# A two-helix minibinder against a fungal COQ10 protein

The target, a coenzyme Q-binding COQ10 START domain-containing protein from Botryosphaeriales: MASVFSPSTSIAIAASSDRVFELLTDRTTWPTWNPFIPRADLLPSTTLTPTPSSDDDGHLKLHQRLQFTVQAPIFGRPRIVPGGSVEKVSLLETPGADGVYRVGWVQDMMPAWLMRTLRVNEIVEEEADEDGEARCTYRTYMTFDGPFAWIVKFVVGAKVQEGLELWAKGLKDKAEGR

The starting binder, 64 residues long: MLSKEEKKAKILFDLLFLAVLAPMFYTFPPRNGQDDADIDAAVKFFKEMIEEARELLEELEEEE

This is the structural model for those sequences.
């Protein structure tokens, strides 16, 4: 079944896939490069036994629940949107069988009958450039489904697309050294 | 370069975006009073954005 709304973006990055994946999965770096989601805080899980504090190294791990702080351009300026979103990491491949790094999440704040989402980030290693420097392609997309996704598509869809583009640009700039 | 009318439309669209987003977050289950503080902060933010939109629209009307 096709999703209601599937925003996406793709960008070439002059850095290794390992470098890009490390920045992407280390939540502690996000405030320095991520204008869409500048902060992600680990939430308690009802299915996890409490672990020693040294086990949270700031990296995304399967099944983590995260509170995302959402930022969007409003009246021409970046602003923190109240409430944010709650996401659960559902995909992590370092890399997968096809050689592609993947990390992704689903929303975990609304019942699935109302809205289902998926965010996927993919990093594909490319052949080095003429000078032997590493290159990769970063792709990211979301899928929105369910009746509430129609509201998202028509009212917030442009802001979501813009957010993905800001995320991708921020990641590129950080990975390339600005 | 955006025309005056296109700038007004972008301000109004941003207000619509905020109005739709705010109700989405009120459906979260409340957590022991923390949710009350979150609602108060959201209301304060929304009031500030309405006032800023009003000021921006007035400035645009004064530009020829």
């Amino acid at each position: 079944m096709a999703s209601v709304f599937s925003p996406s973006t793709s960008i070439a990055i002059a850095a290794s896939s390992d470098r890009v994946f490390e920045l992407l999965t280390d939540r502690t770096t996000w405030p320095t490069w991520n204008p869409f989601i500048p902060r992600a805080d680990l939430l308690p899980s009802t299915t996890l036994t409490p672990t020693p504090s040294s086990d949270d190294d700031g990296h995304l791990k399967l099944h983590q629940r995260l509170q995302f702080t959402v930022q969007a351009p409003i009246f021409g300026r970046p602003r923190i949107v109240p409430g944010g979103s709650v996401e659960k990491v559902s995909l992590l491949e370092t890399p997968g069988a096809d050689g592609v790094y993947r990390v992704g999440w689903v929303q975990d704040m609304m019942p699935a009958w109302l809205m289902r989402t998926l965010r996927v980030n993919e990093i594909v290693e490319e052949e080095a450039d003429e000078d032997g420097e590493a290159r990769c392609t970063y792709r990211t997309y979301m899928t929105f489904d369910g009746p509430f996704a129609w509201i998202v598509k028509f009212v917030v869809g442009a802001k979501v697309q813009e957010g993905l583009e800001l995320w991708a640009k921020g990641l590129k700039d950080k990975a390339e050294g600005r | 370069m955006l025309s005056k009318e296109e700038k007004k439309a972008k301000i109004l669209f941003d207000l619509l975006f905020l109005a739709v987003l705010a109700p989405m977050f009120y459906t979260f289950p409340p957590r022991n009073g923390q949710d009350d503080a979150d609602i108060d902060a959201a209301v304060k933010f929304f009031k500030e954005m309405i006032e800023e939109a009003r000021e921006l629209l007035e400035e645009l009307e004064e530009e020829e």

The target site was largely hydrophobic. Strands and loops presented I74, F75, V81 and P82, a helical surface ran from F148 to K159, and a neighbouring loop carried M109 and M110. Both binder helices packed around target F75, while binder D14 and E52 formed salt bridges with target K159 and R79, respectively.

All structures and binding effects described here were computed, not measured. Replacements were made only in the binder, and each variant was compared with the reference, the best design up to that point.

## The first helix and the surroundings of target F75

L21F left predicted affinity essentially unchanged. On the first helix, leucine had rested against target V81; phenylalanine kept that contact and also reached G84. The ring apparently fitted without adding anything useful, and the starting design remained the reference.

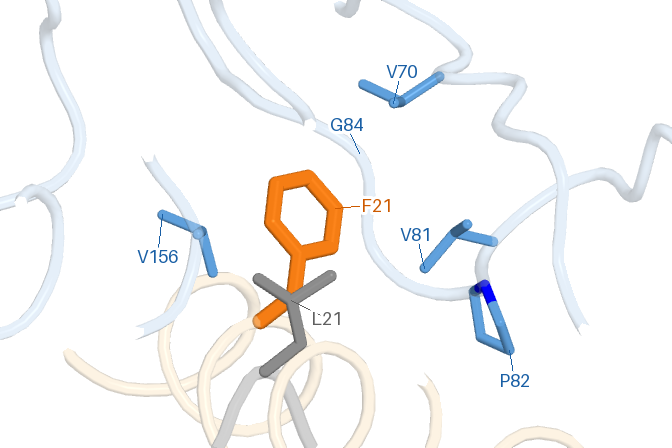
L21F near target V81 and G84, with the old side chain gray, the new one orange and target residues blue. Here and below, any dashes link polar atoms that lie close in one sampled model; a bond that most other predictions lack is treated as absent in the text.

With I11V, F17V and E55R, predicted affinity decreased sharply. Binder I11 had touched target F75, F17 had spanned target A72, I74, V156 and K159, and E55 had lacked a steady partner. The variant could not be placed reliably, perhaps because two smaller side chains left the first helix underpacked.

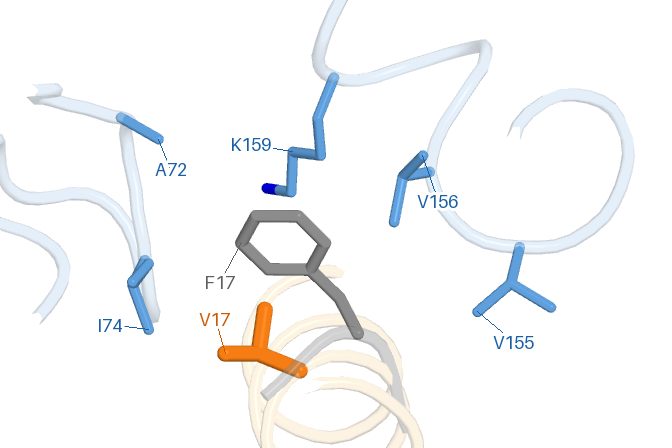
F17V laid onto the reference pose, beside target A72, I74, V156 and K159.

D14S, F28L and M49E together caused a large decrease in predicted affinity and left the pose uncertain. Serine could not reproduce the salt bridge from D14 to target K159, and glutamate put a charge where M49 had lain against target F75 and R79. Either could have been costly; binder F28 had only grazed target M109.

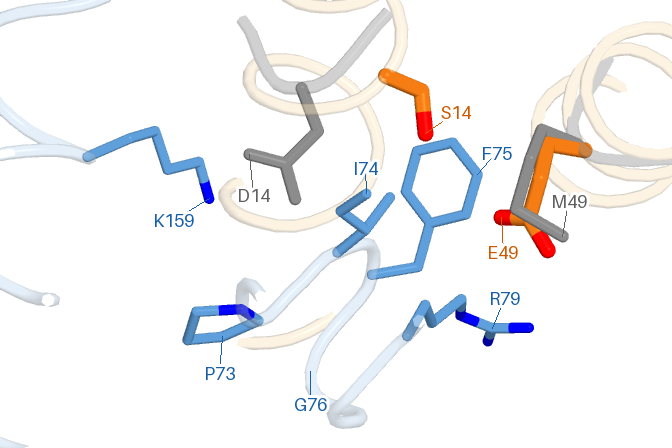
D14S and M49E laid onto the reference pose, with target F75, R79 and K159.

Combining M24K, F28V, E52Q and A53Y greatly decreased predicted affinity, and no dependable pose emerged. Binder M24 and F28 had brushed target M110, F148 and M109. On the second helix, E52Q removed the charge paired with target R79, while tyrosine may have crowded target F75, where alanine had fitted.

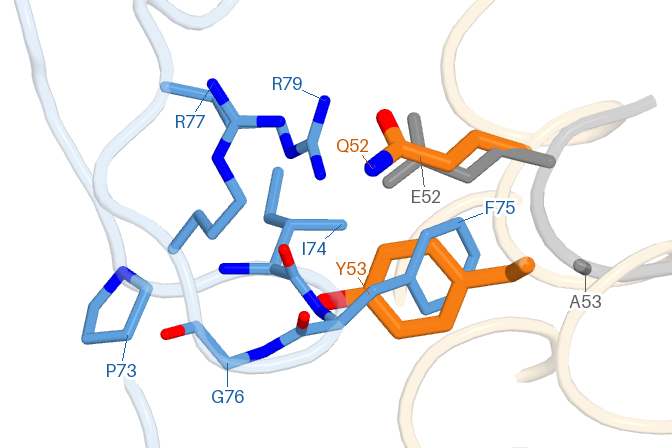
E52Q and A53Y laid onto the reference pose, near target F75 and R79.

For F13I, F28V and A53I, predicted affinity decreased steeply. The original residues had lightly touched target V155 and M109 and packed against target F75, respectively. All the new side chains were β-branched, a shape that helices accommodate less readily, but without a trustworthy pose the cause remained open.

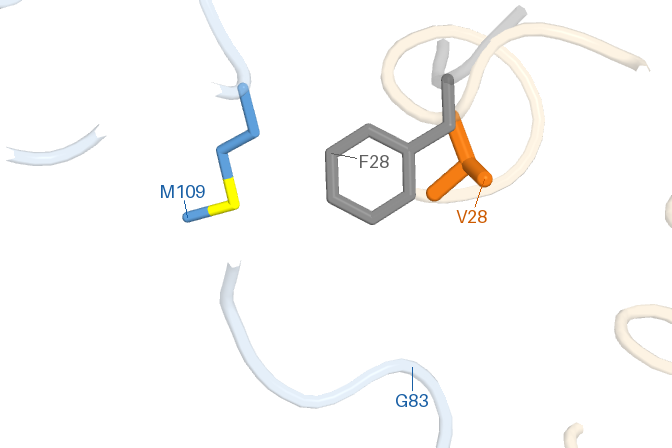
F28V laid onto the reference pose, beside target G83 and M109.

## The end of the first helix

R31Y increased predicted affinity and became the reference. Arginine had barely reached target L43, and tyrosine found no steady partner in this model, so the contacts did not explain the benefit of exchanging a positive charge for an aromatic ring.

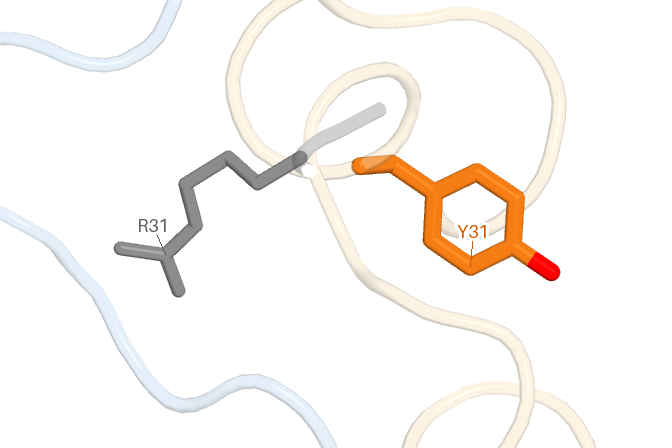
R31Y, with the earlier binder laid onto the new pose.

Adding T27I, F28Q and D38E increased predicted affinity again. Binder I27 packed against target M110, where threonine had made no steady contact. Q28 traded phenylalanine's contacts with target M110 and L114 for packing against M109 and a hydrogen bond to the G84 backbone. Position 38 stayed out of contact, while binder F13 settled against target V155. A hydrophobic group beside methionine and an amide beside backbone plausibly suited these loops, though neither was tested alone. All three replacements were carried forward.

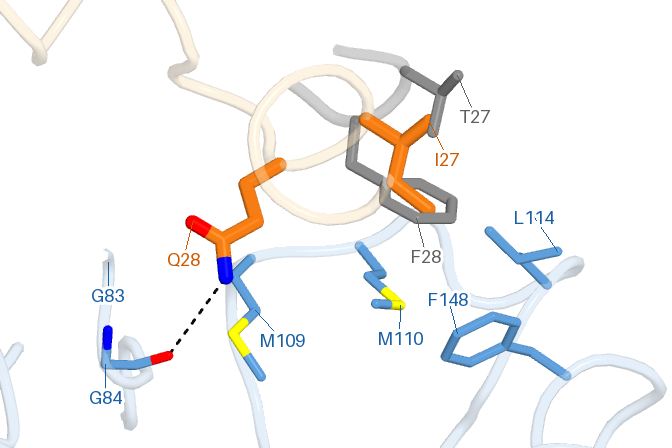
T27I and F28Q among target G84, M109, M110 and L114.

## Target P82 and the helical surface

The variant with A42V, F45H, F46V and A53L showed a large decrease in predicted affinity and had no reliable pose. Binder A42, F45 and, marginally, F46 had met target P82. Proline packs well against aromatic rings, so losing both phenylalanines may have mattered, as may the added bulk of L53 beside target F75.

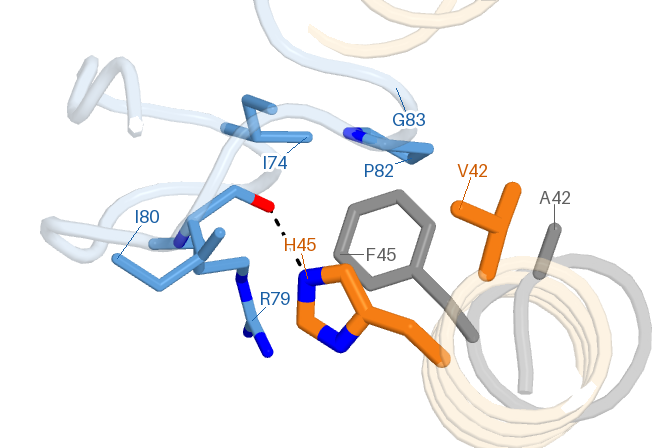
A42V and F45H near target R79, I80 and P82.

F17V alone decreased predicted affinity. Valine still touched target V156 and K159 but no longer reached I74. Elsewhere, binder F13 lost target V155 and binder I27 gained target F148. The larger ring probably served to bridge the target's strand and helix, and it was retained.

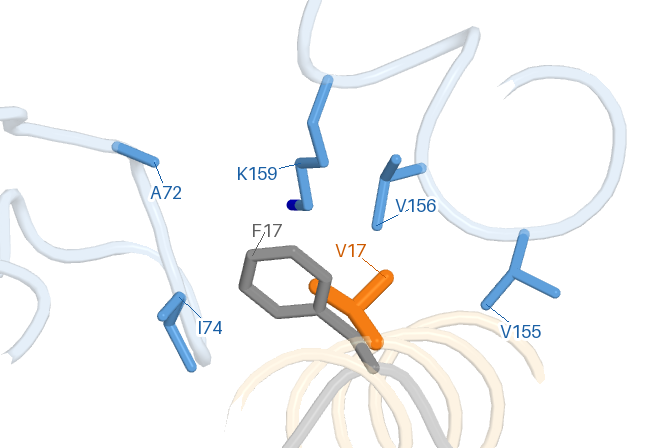
F17V beside target I74, V156 and K159.

When L16A, F17L and A53W were combined, predicted affinity decreased greatly and no convincing pose was found. The first two shortened side chains that had covered target V155, I74, V156 and K159, while tryptophan replaced a methyl group beside target F75. Both lost packing and crowding were plausible causes.

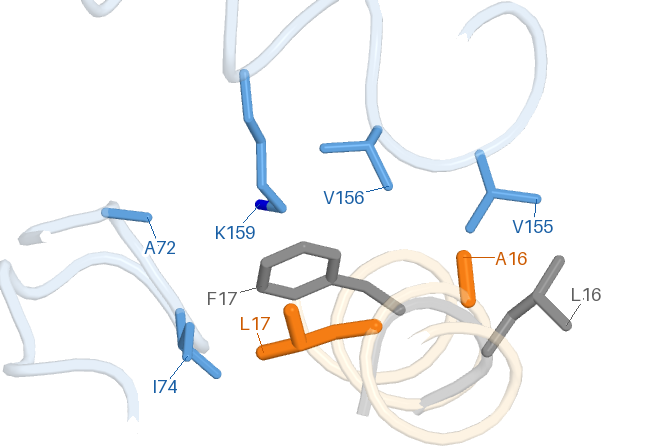
L16A and F17L laid onto the reference pose, with target I74, V155 and V156.

F13A with P23T increased predicted affinity, and both entered the reference. Alanine gave up the contact with target V155, threonine just reached target F148, and binder F17 regained target A72. Removing a proline may have relieved strain in the first helix, but the two effects were not separated.

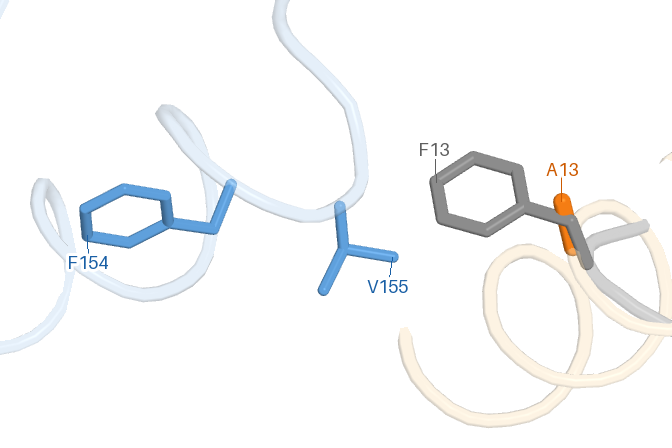
F13A beside target F154 and V155.

## The loops carrying target F75, P82 and M109

L21I, Y31L, M49W and L56Y sharply decreased predicted affinity, leaving the binder's placement unresolved. In the current reference, binder Y31 lay against target M109, M110 and P111, a surface that leucine might cover less well. Binder L21 had met target V81, and M49 and L56 had flanked target F75, where two aromatic replacements may have been too bulky.

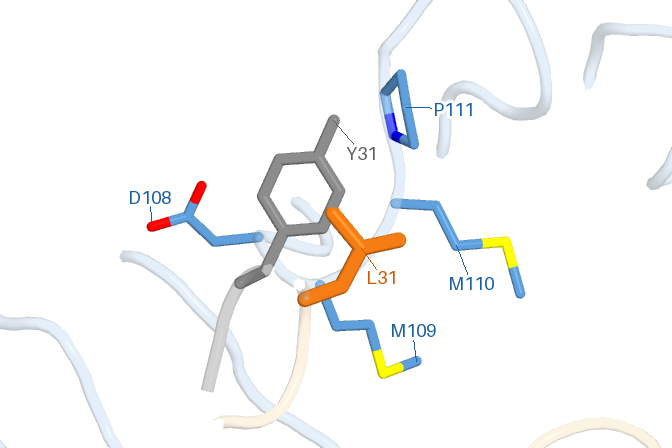
Y31L near target D108, M109, M110 and P111.

With A53G alone, predicted affinity held about steady, and the reference was kept. Glycine only skimmed target F75, suggesting that alanine's methyl group was dispensable. Binder P29 and A42 gained contacts with target M109 and P82, respectively, while binder Y31 lost its loop contacts.

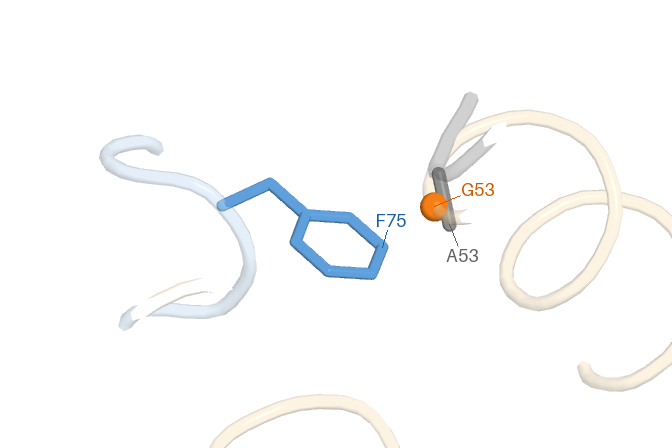
A53G beside target F75.

Y31I, F45Y and E52K produced a large decrease in predicted affinity. Binder I31 lost tyrosine's packing and merely grazed target R65 and D108. Y45 kept target P82 and hydrogen-bonded to the I80 backbone, but lost R79. K52 still touched target F75, yet placed a like charge where the salt bridge to R79 had been. Binder F25 also lost target P82. These losses apparently outweighed the new hydrogen bond.

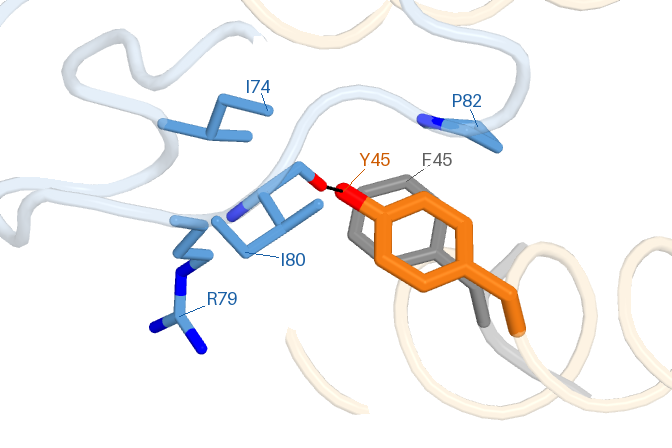
F45Y with target R79, I80 and P82.

After L21M and A42N, predicted affinity decreased greatly. The local contacts did not explain this: methionine kept target V81, and asparagine met target P82 more fully than alanine had. However, binder L18, F25 and Y31 lost target F75, P82 and M109, respectively, while binder F17 gained target V81, suggesting an unfavorable shift across the interface.

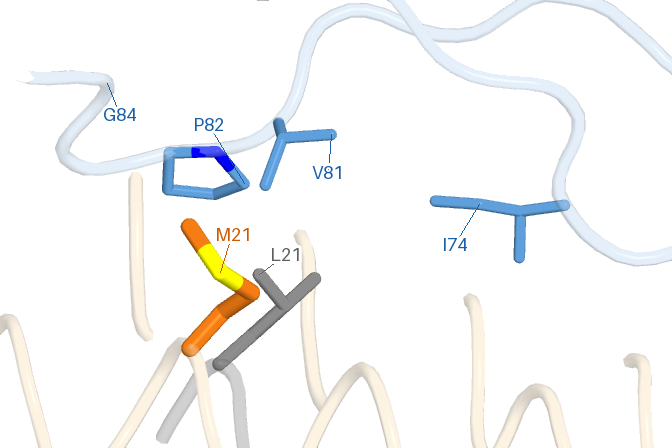
L21M near target I74, V81, P82 and G84.

I11V, P29A, A37E and A53G together increased predicted affinity, and all were kept. Binder V11 packed against target F75 more fully than isoleucine had, while G53 eased away from it. A29 and E37, like their predecessors, had no steady partner. Elsewhere, binder I27 reached target L114, A42 packed against target P82, and Q28 recovered a hydrogen bond to target G84 that had lapsed in the reference. Since A53G alone had been neutral, the gain probably required other members of the set, perhaps the removal of proline.

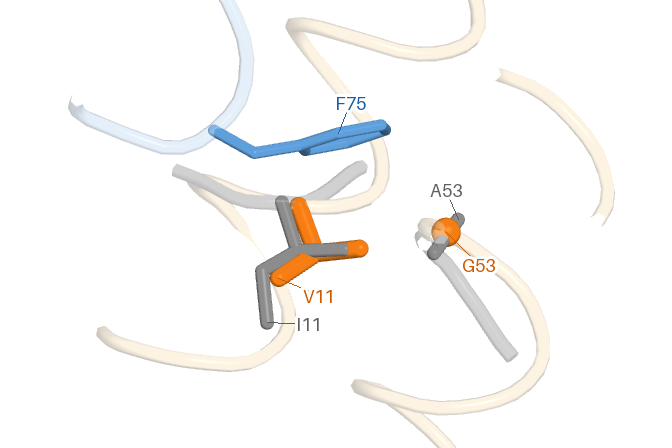
I11V and A53G around target F75.

## The interface as a whole

This last variant was the best overall, with a confidently modelled interface and a large increase in predicted affinity over the start. It carried I11V, F13A, P23T, T27I, F28Q, P29A, R31Y, A37E, D38E and A53G.

Its sequence: MLSKEEKKAKVLADLLFLAVLATMFYIQAPYNGQDDEEIDAAVKFFKEMIEEGRELLEELEEEE

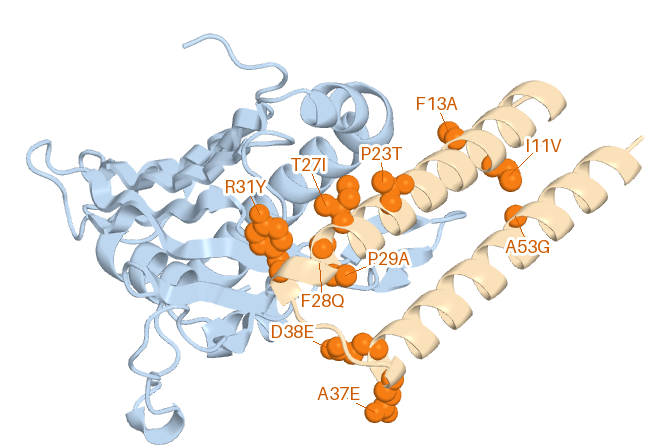
The final complex, with the target pale blue, the binder pale orange and side chains that differ from the start as orange spheres.

The predictions favored a binder that surrounded target F75 with nonaromatic hydrophobic side chains at positions 11, 15, 18, 49 and 56, and with alanine or glycine at 53. They favored phenylalanine at 17 to span target I74 and V156, and accepted leucine or phenylalanine at 21 against target V81. The best design also kept phenylalanines 25, 45 and 46 around target P82, and acidic D14 and E52 opposite target K159 and R79. Near target G84 and M109, the preferred binder combination was hydrophobic I27, hydrogen-bonding Q28 and aromatic Y31, on a first helix freed of its prolines at 23 and 29.

The predictions disfavored shrinking binder F17 to valine. Bulk at 53, loss of either salt bridge and replacement of binder A42, F45 or M49 also appeared best avoided, although these were tried only in combination with other replacements.